The site on Arabidopsis thaliana ABC transporter G family member 3 (ABCG3) posed a problem of mixed chemistry. Its helices presented leucines and tyrosines beside a glutamate, while its loops mingled hydrophobic and polar side chains. A binder had to cover the nonpolar surface without stranding polar groups away from water.

The target sequence was: IAWKDLTVTMKGKRKYSDKVVKSSNGYAFPGTMTVIMGPAKSGKSTLLRALAGRLPPSAKMYGEVFVNGSKSHMPYGSYGFVERETQLIGSLTVREFLYYSALLQLPGFLFQKRSVVEDAIQAMSLSDYANKLIGGHCYMKGLRSGERRRVSIARELVMRPHILFIDEPLYHLDSVSALLMMVTLKKLASMGCTLVFTIYQSSTEVFGLFDRICLLSNGNTLFFGETLACLQHFSNAGFPCPI

The starting design, a helical minibinder of 87 residues, was: SPEDLQRLAEKIIELTREVFRALLEAKQGDPETALRKIEDLERKLQELEDEIGKYSPEEAKRLQDEVEKLREWLEYIRKLIEFLLRE

Modelled complex:
Amino acid sequence: IAWKDLTVTMKGKRKYSDKVVKSSNGYAFPGTMTVIMGPAKSGKSTLLRALAGRLPPSAKMYGEVFVNGSKSHMPYGSYGFVERETQLIGSLTVREFLYYSALLQLPGFLFQKRSVVEDAIQAMSLSDYANKLIGGHCYMKGLRSGERRRVSIARELVMRPHILFIDEPLYHLDSVSALLMMVTLKKLASMGCTLVFTIYQSSTEVFGLFDRICLLSNGNTLFFGETLACLQHFSNAGFPCPI
Amino acid sequence: SPEDLQRLAEKIIELTREVFRALLEAKQGDPETALRKIEDLERKLQELEDEIGKYSPEEAKRLQDEVEKLREWLEYIRKLIEFLLRE
Repeated sequence: IAWKDLTVTMKGKRKYSDKVVKSSNGYAFPGTMTVIMGPAKSGKSTLLRALAGRLPPSAKMYGEVFVNGSKSHMPYGSYGFVERETQLIGSLTVREFLYYSALLQLPGFLFQKRSVVEDAIQAMSLSDYANKLIGGHCYMKGLRSGERRRVSIARELVMRPHILFIDEPLYHLDSVSALLMMVTLKKLASMGCTLVFTIYQSSTEVFGLFDRICLLSNGNTLFFGETLACLQHFSNAGFPCPI
Repeated sequence: SPEDLQRLAEKIIELTREVFRALLEAKQGDPETALRKIEDLERKLQELEDEIGKYSPEEAKRLQDEVEKLREWLEYIRKLIEFLLRE
């Protein structure tokens, strides 16, 4: 996926449209992790949604988005989008939740879809939790935030998307859970899924796992390129990359 | 008592799992049987909500929130089964 001169304006309460993303350019190669980094209100979530075709009605997009060199829209089911917070069903086990999610999304009988559920469990390192209740009831112990986040991603994997967009996969995770999440996503990308996700900030260890970085500030793309080139770029300017 | 609230929470869990089992049954080609199960589950949910209403409002609120979520799933799945029956 690639984007050129991508500008997004929002119809706000003010008398003029605000440019939330300003003439951004970039690309994500198949099977790689491309990260959109930036502080709050940098436009990172808006850029992610623009690439996924998930902009709200109050937003307008200008510029071009290309999928495999074509200006075609992504077909339904060819991509996944993981919201920052996903509601799970605490009364189901991980396996049940994924199975019934697939059943609701797909018409007909789907015996072959049970293997898709098992693949998603395996891909997100959930094998030890598959028969455990998701939980989150005030009276029932449940999965921790890292495991819950992996379940929310696994839910999208049952559709076997070619491109997966994730809004803040590390949201509210401790450093150990965040590292596990990134290692898991790196492995998922190596298996052929193209990942594009947003990150507020990262540790040095997590940063090293990214393939490409799109660094945003106030809607402006300050840097786009490979992770190593990002480190060299800011080091040469006397400003180390944000961690 | 805390033990009674735990028992009610476990009932909510079992009802939720039964609702999704009815969905599976309808998708496997028996939506008439699934609809009858949904109707029975609606009655059981009402009985559970009535039992929860005997407790203090502060403690009952969390259980009532879960019952409301289950009722929304029940209504959604009922409509889906009714659509399958028109086919």

All structures and effects on binding were computed predictions, presumably sensible but never measured. Each trial mutated the best design so far, called the parent sequence, and was compared with it.

### Trial 1

E25L with E59R scored about level with the parent sequence, and neither was kept. Binder position 25 made no steady contact in either form. Binder Glu59 had only grazed target Tyr139, whereas Arg59 formed a backbone hydrogen bond with it. Elsewhere, binder Leu24 and Gln28 gained packing against target Leu110, but binder Gln6 lost its hydrogen bond to the Tyr139 backbone, so gains and losses may have cancelled.

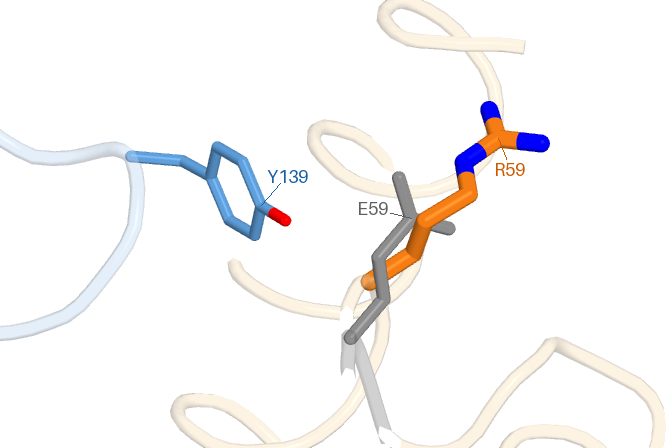
E59R beside target Tyr139, with the old side chain gray, the new one orange and the target blue. Dashes in these pictures mark polar contacts in a single prediction; the text goes by what most predictions agree on, which may be fewer bonds.

### Trial 2

L24M with E25L scored slightly below the parent sequence. Binder Leu24 had rested against target Tyr99, and Met24 reached Tyr100 as well, but the binder's Gln6 hydrogen bond was again lost. The wider reach of flexible methionine apparently brought no net benefit.

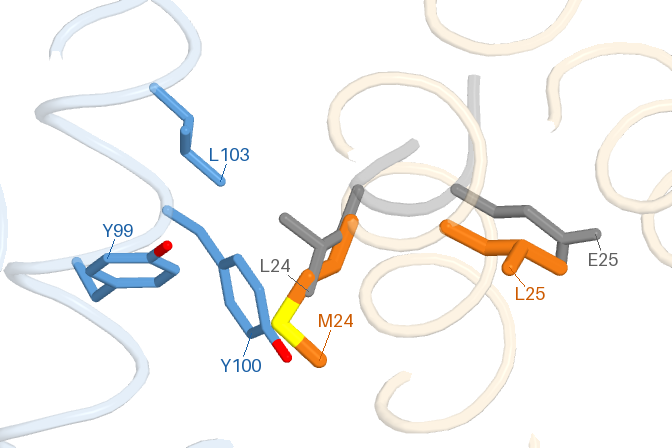
L24M and E25L with target Tyr99, Tyr100 and Leu103.

### Trial 3

R62M with E66N scored far below the parent sequence. On the binder's third helix, Arg62 had packed against target Cys138 and Glu66 against target His137. With both charges removed, the binder could not be placed reliably, and neither mutation could be blamed individually.

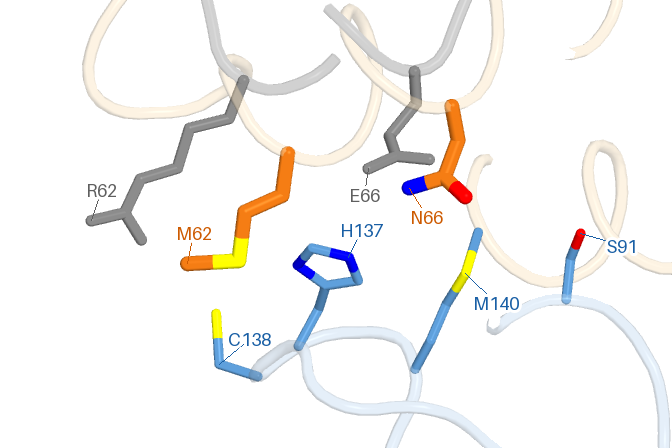
R62M and E66N with target Ser91, His137, Cys138 and Met140.

### Trial 4

Combining E10R and E25L gave a design that scored slightly above the parent sequence and replaced it. Both positions lay on the binder's first helix, and neither touched the target steadily before or after. The contacts did not explain this small gain.

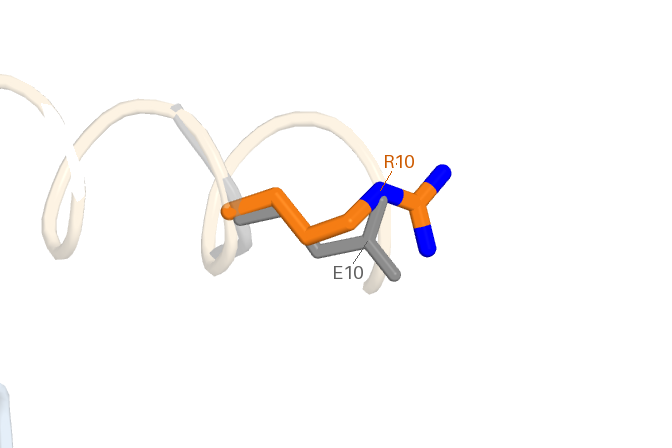
E10R, with no target residue near enough to draw.

### Trial 5

R10E with Q28M scored roughly even with the parent sequence, which was retained. The binder's restored Glu10 brushed target Met140, while its Met28 gave up the packing of Gln28 against target Leu110. Neither contact seemed decisive.

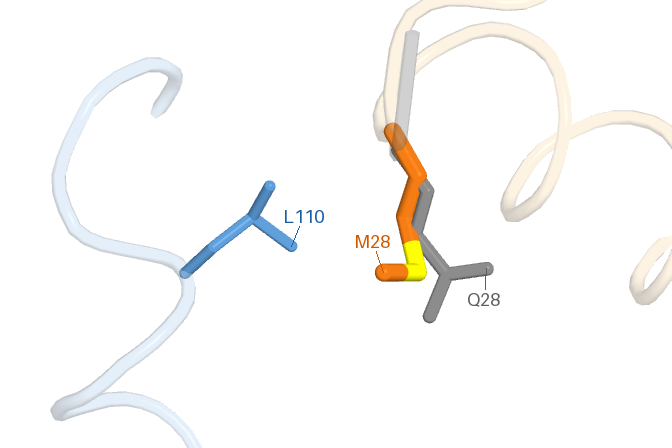
Q28M with target Leu110.

### Trial 6

R10E with K69R made no appreciable difference, and the parent sequence stood. Neither binder position held a steady contact before or after, and lysine to arginine preserved the charge. This second neutral reversal suggested that Arg10 contributed little alone.

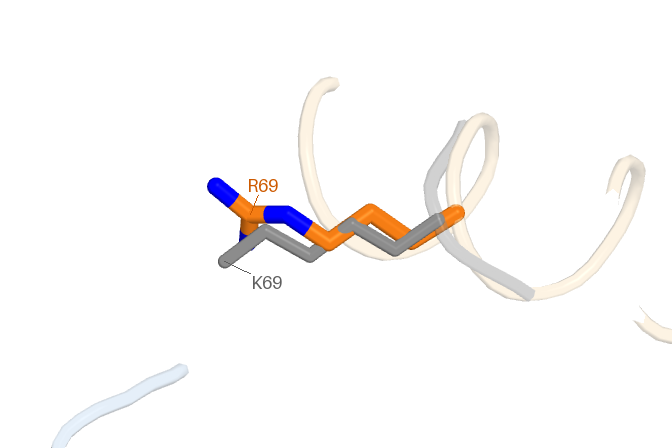
K69R, with no target residue within drawing range.

### Trial 7

R62E alone scored above the parent sequence and was carried forward. Binder Arg62 had lain against target Cys138; Glu62 instead packed against target His137 and hydrogen-bonded to it. Binder Ile12 and Glu66 also gained contact with target Met140, while binder Leu63 left Cys138. A carboxylate can accept a hydrogen bond from histidine, which plausibly seated this loop better.

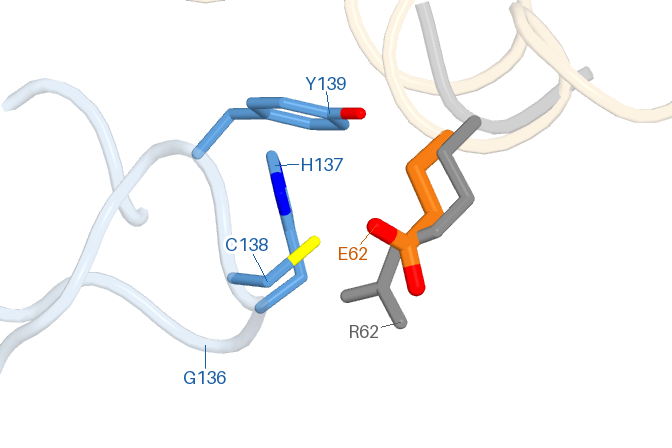
R62E with target Gly136, His137, Cys138 and Tyr139.

### Trial 8

Together, R10E, E62R and F83R scored below the parent sequence. Binder Arg62 returned to target Cys138, forfeiting the His137 hydrogen bond, and binder Gln6, Ile12 and Thr16 lost packing against target Tyr139, Met140 and Leu92, respectively. Binder positions 10 and 83 made no steady contact, so the reversal at 62 was the likeliest cause.

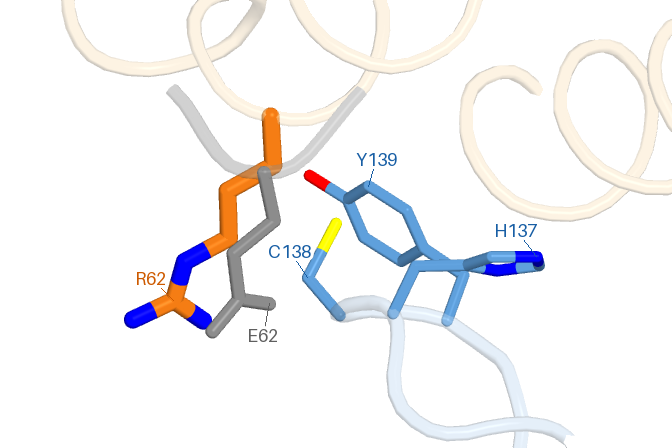
E62R with target His137, Cys138 and Tyr139.

### Trial 9

The single mutation E62Y scored below the parent sequence. The binder's new ring spread across target His137, Cys138 and Tyr139 but lacked the glutamate's hydrogen bond. In this background, broader packing apparently did not repay the loss of a specific polar interaction.

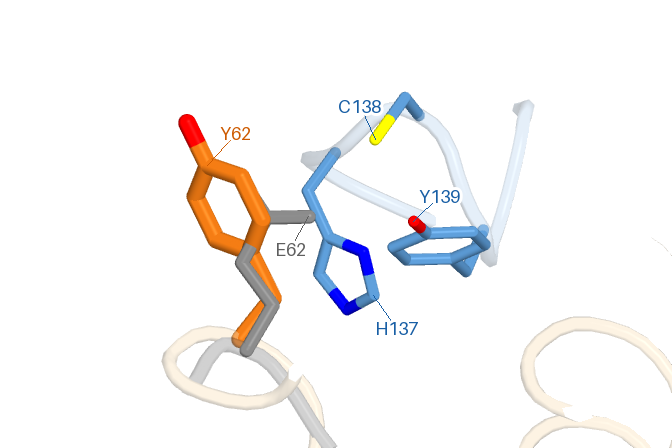
E62Y with target His137, Cys138 and Tyr139.

### Trial 10

With R10E, R21W and E62R, the design scored below the parent sequence. Binder Trp21 merely skimmed target Tyr100, as Arg21 had, and position 10 remained unengaged. Binder Arg62 still packed against target His137 but made no hydrogen bond, again suggesting that the bond had helped.

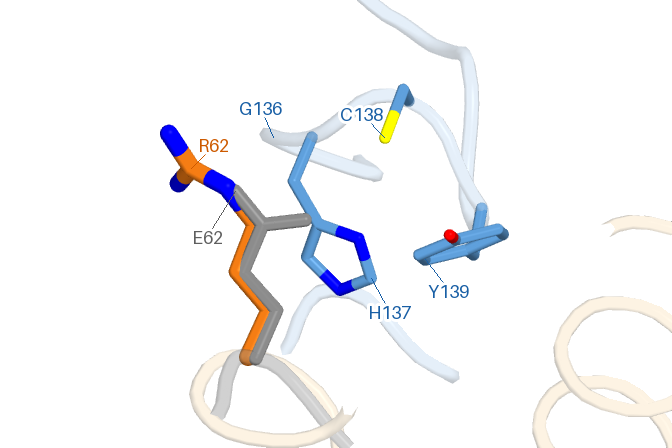
E62R with target Gly136, His137, Cys138 and Tyr139.

### Trial 11

R10E, E62R and Y76L scored far below the parent sequence. Binder Arg62 only grazed the target loop from Gly136 to Tyr139, and binder Leu76 lost the tyrosine's light contact with target Leu104. Binder Gln6 and Ala9 released target Tyr139, although binder Glu59 gained a backbone hydrogen bond to it. The drop exceeded those of the other E62R designs, implicating Y76L without isolating it.

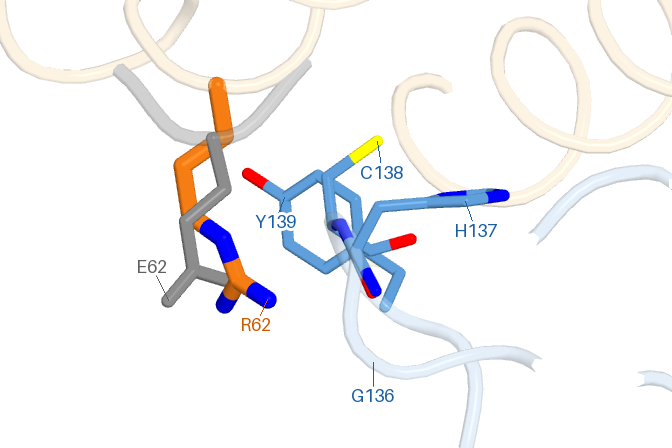
E62R beside target Gly136, His137, Cys138 and Tyr139.

### Trial 12

Q46E, E62Y, Q64R and F83E jointly scored slightly above the parent sequence, and all four were kept. As in trial 9, binder Tyr62 traded the hydrogen bond for packing against target His137, Cys138 and Tyr139. The other positions, on the binder's second and third helices, had no steady target contact before or after. Since E62Y alone had been unfavorable, its companions presumably compensated, in a way the contacts did not reveal.

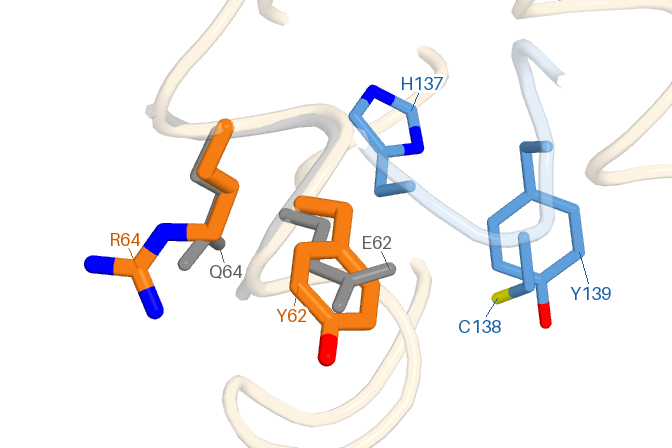
E62Y and Q64R with target His137, Cys138 and Tyr139.

### Trial 13

R17M scored far below the parent sequence. Arg17, on the binder's first helix, had formed a salt bridge with target Glu96. Methionine offered a long side chain without the charge, and no reliable placement emerged. The ion pair probably helped fix the helix in position on the target.

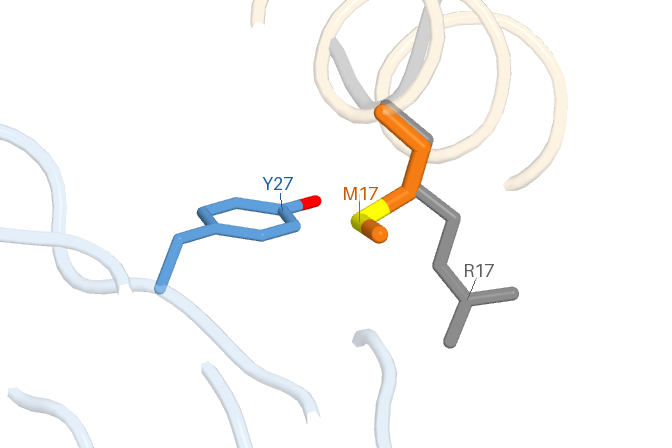
R17M with target Tyr27, the old binder superimposed on the new pose.

### Trial 14

I12L with F20L scored far below the parent sequence. Binder Leu12 retained contact with target Met140. Binder Phe20 had packed against target Ile89, Leu92 and Tyr100, whereas Leu20 met Glu96 and Tyr100. New hydrogen bonds joined binder Thr16 to target Ser91 and binder Lys27 to the target's Leu103 backbone, but binder Gln6 lost its hold on target Tyr139. The smaller side chain at 20 probably filled the hydrophobic patch poorly, although I12L could have contributed.

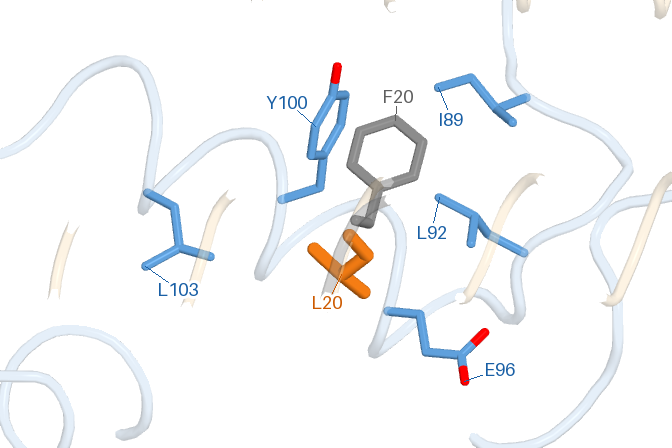
F20L with target Ile89, Leu92, Glu96, Tyr100 and Leu103.

### The resulting design

The best design came from trial 12 and carried E10R, E25L, Q46E, R62Y, Q64R and F83E. It scored far above the starting design, and its interface was predicted with moderate confidence.

Its sequence was: SPEDLQRLARKIIELTREVFRALLLAKQGDPETALRKIEDLERKLEELEDEIGKYSPEEAKYLRDEVEKLREWLEYIRKLIEELLRE

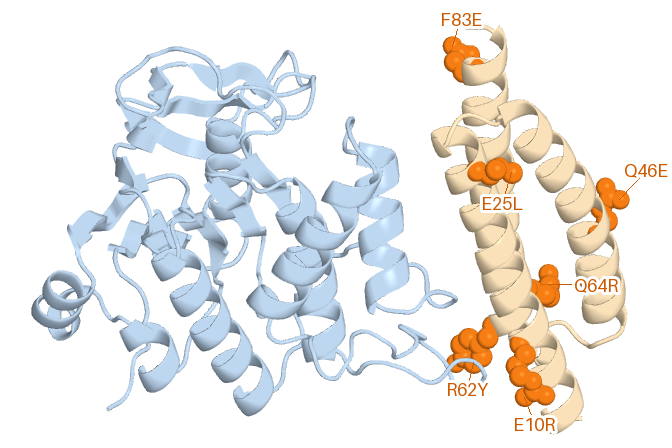
The final complex, with the target pale blue, the binder pale orange and side chains differing from the start as orange spheres.

The predictions favored a binder whose first helix supplied a positive charge, Arg17, for target Glu96 and, less certainly, an aromatic ring, Phe20, for target Ile89, Leu92 and Tyr100. Nonpolar side chains flanked this center. Binder Leu5, Ala9, Ile12 and Ile13 covered the target's Tyr139 and Met140, while binder Leu23, Leu24 and Trp73 covered the patch around target Leu103 and Leu104. Binder Gln6 added a hydrogen bond to the Tyr139 backbone.

On the third helix, the predictions favored engaging target His137 through binder Glu66 and position 62. There, glutamate outscored arginine and tyrosine in direct comparisons, and tyrosine prevailed only alongside other mutations. The changes to avoid, by these predictions, were removing the charge at 17, placing leucines at both 12 and 20, neutralizing 62 and 66 together, and restoring Arg62, especially in a design that also lost Tyr76.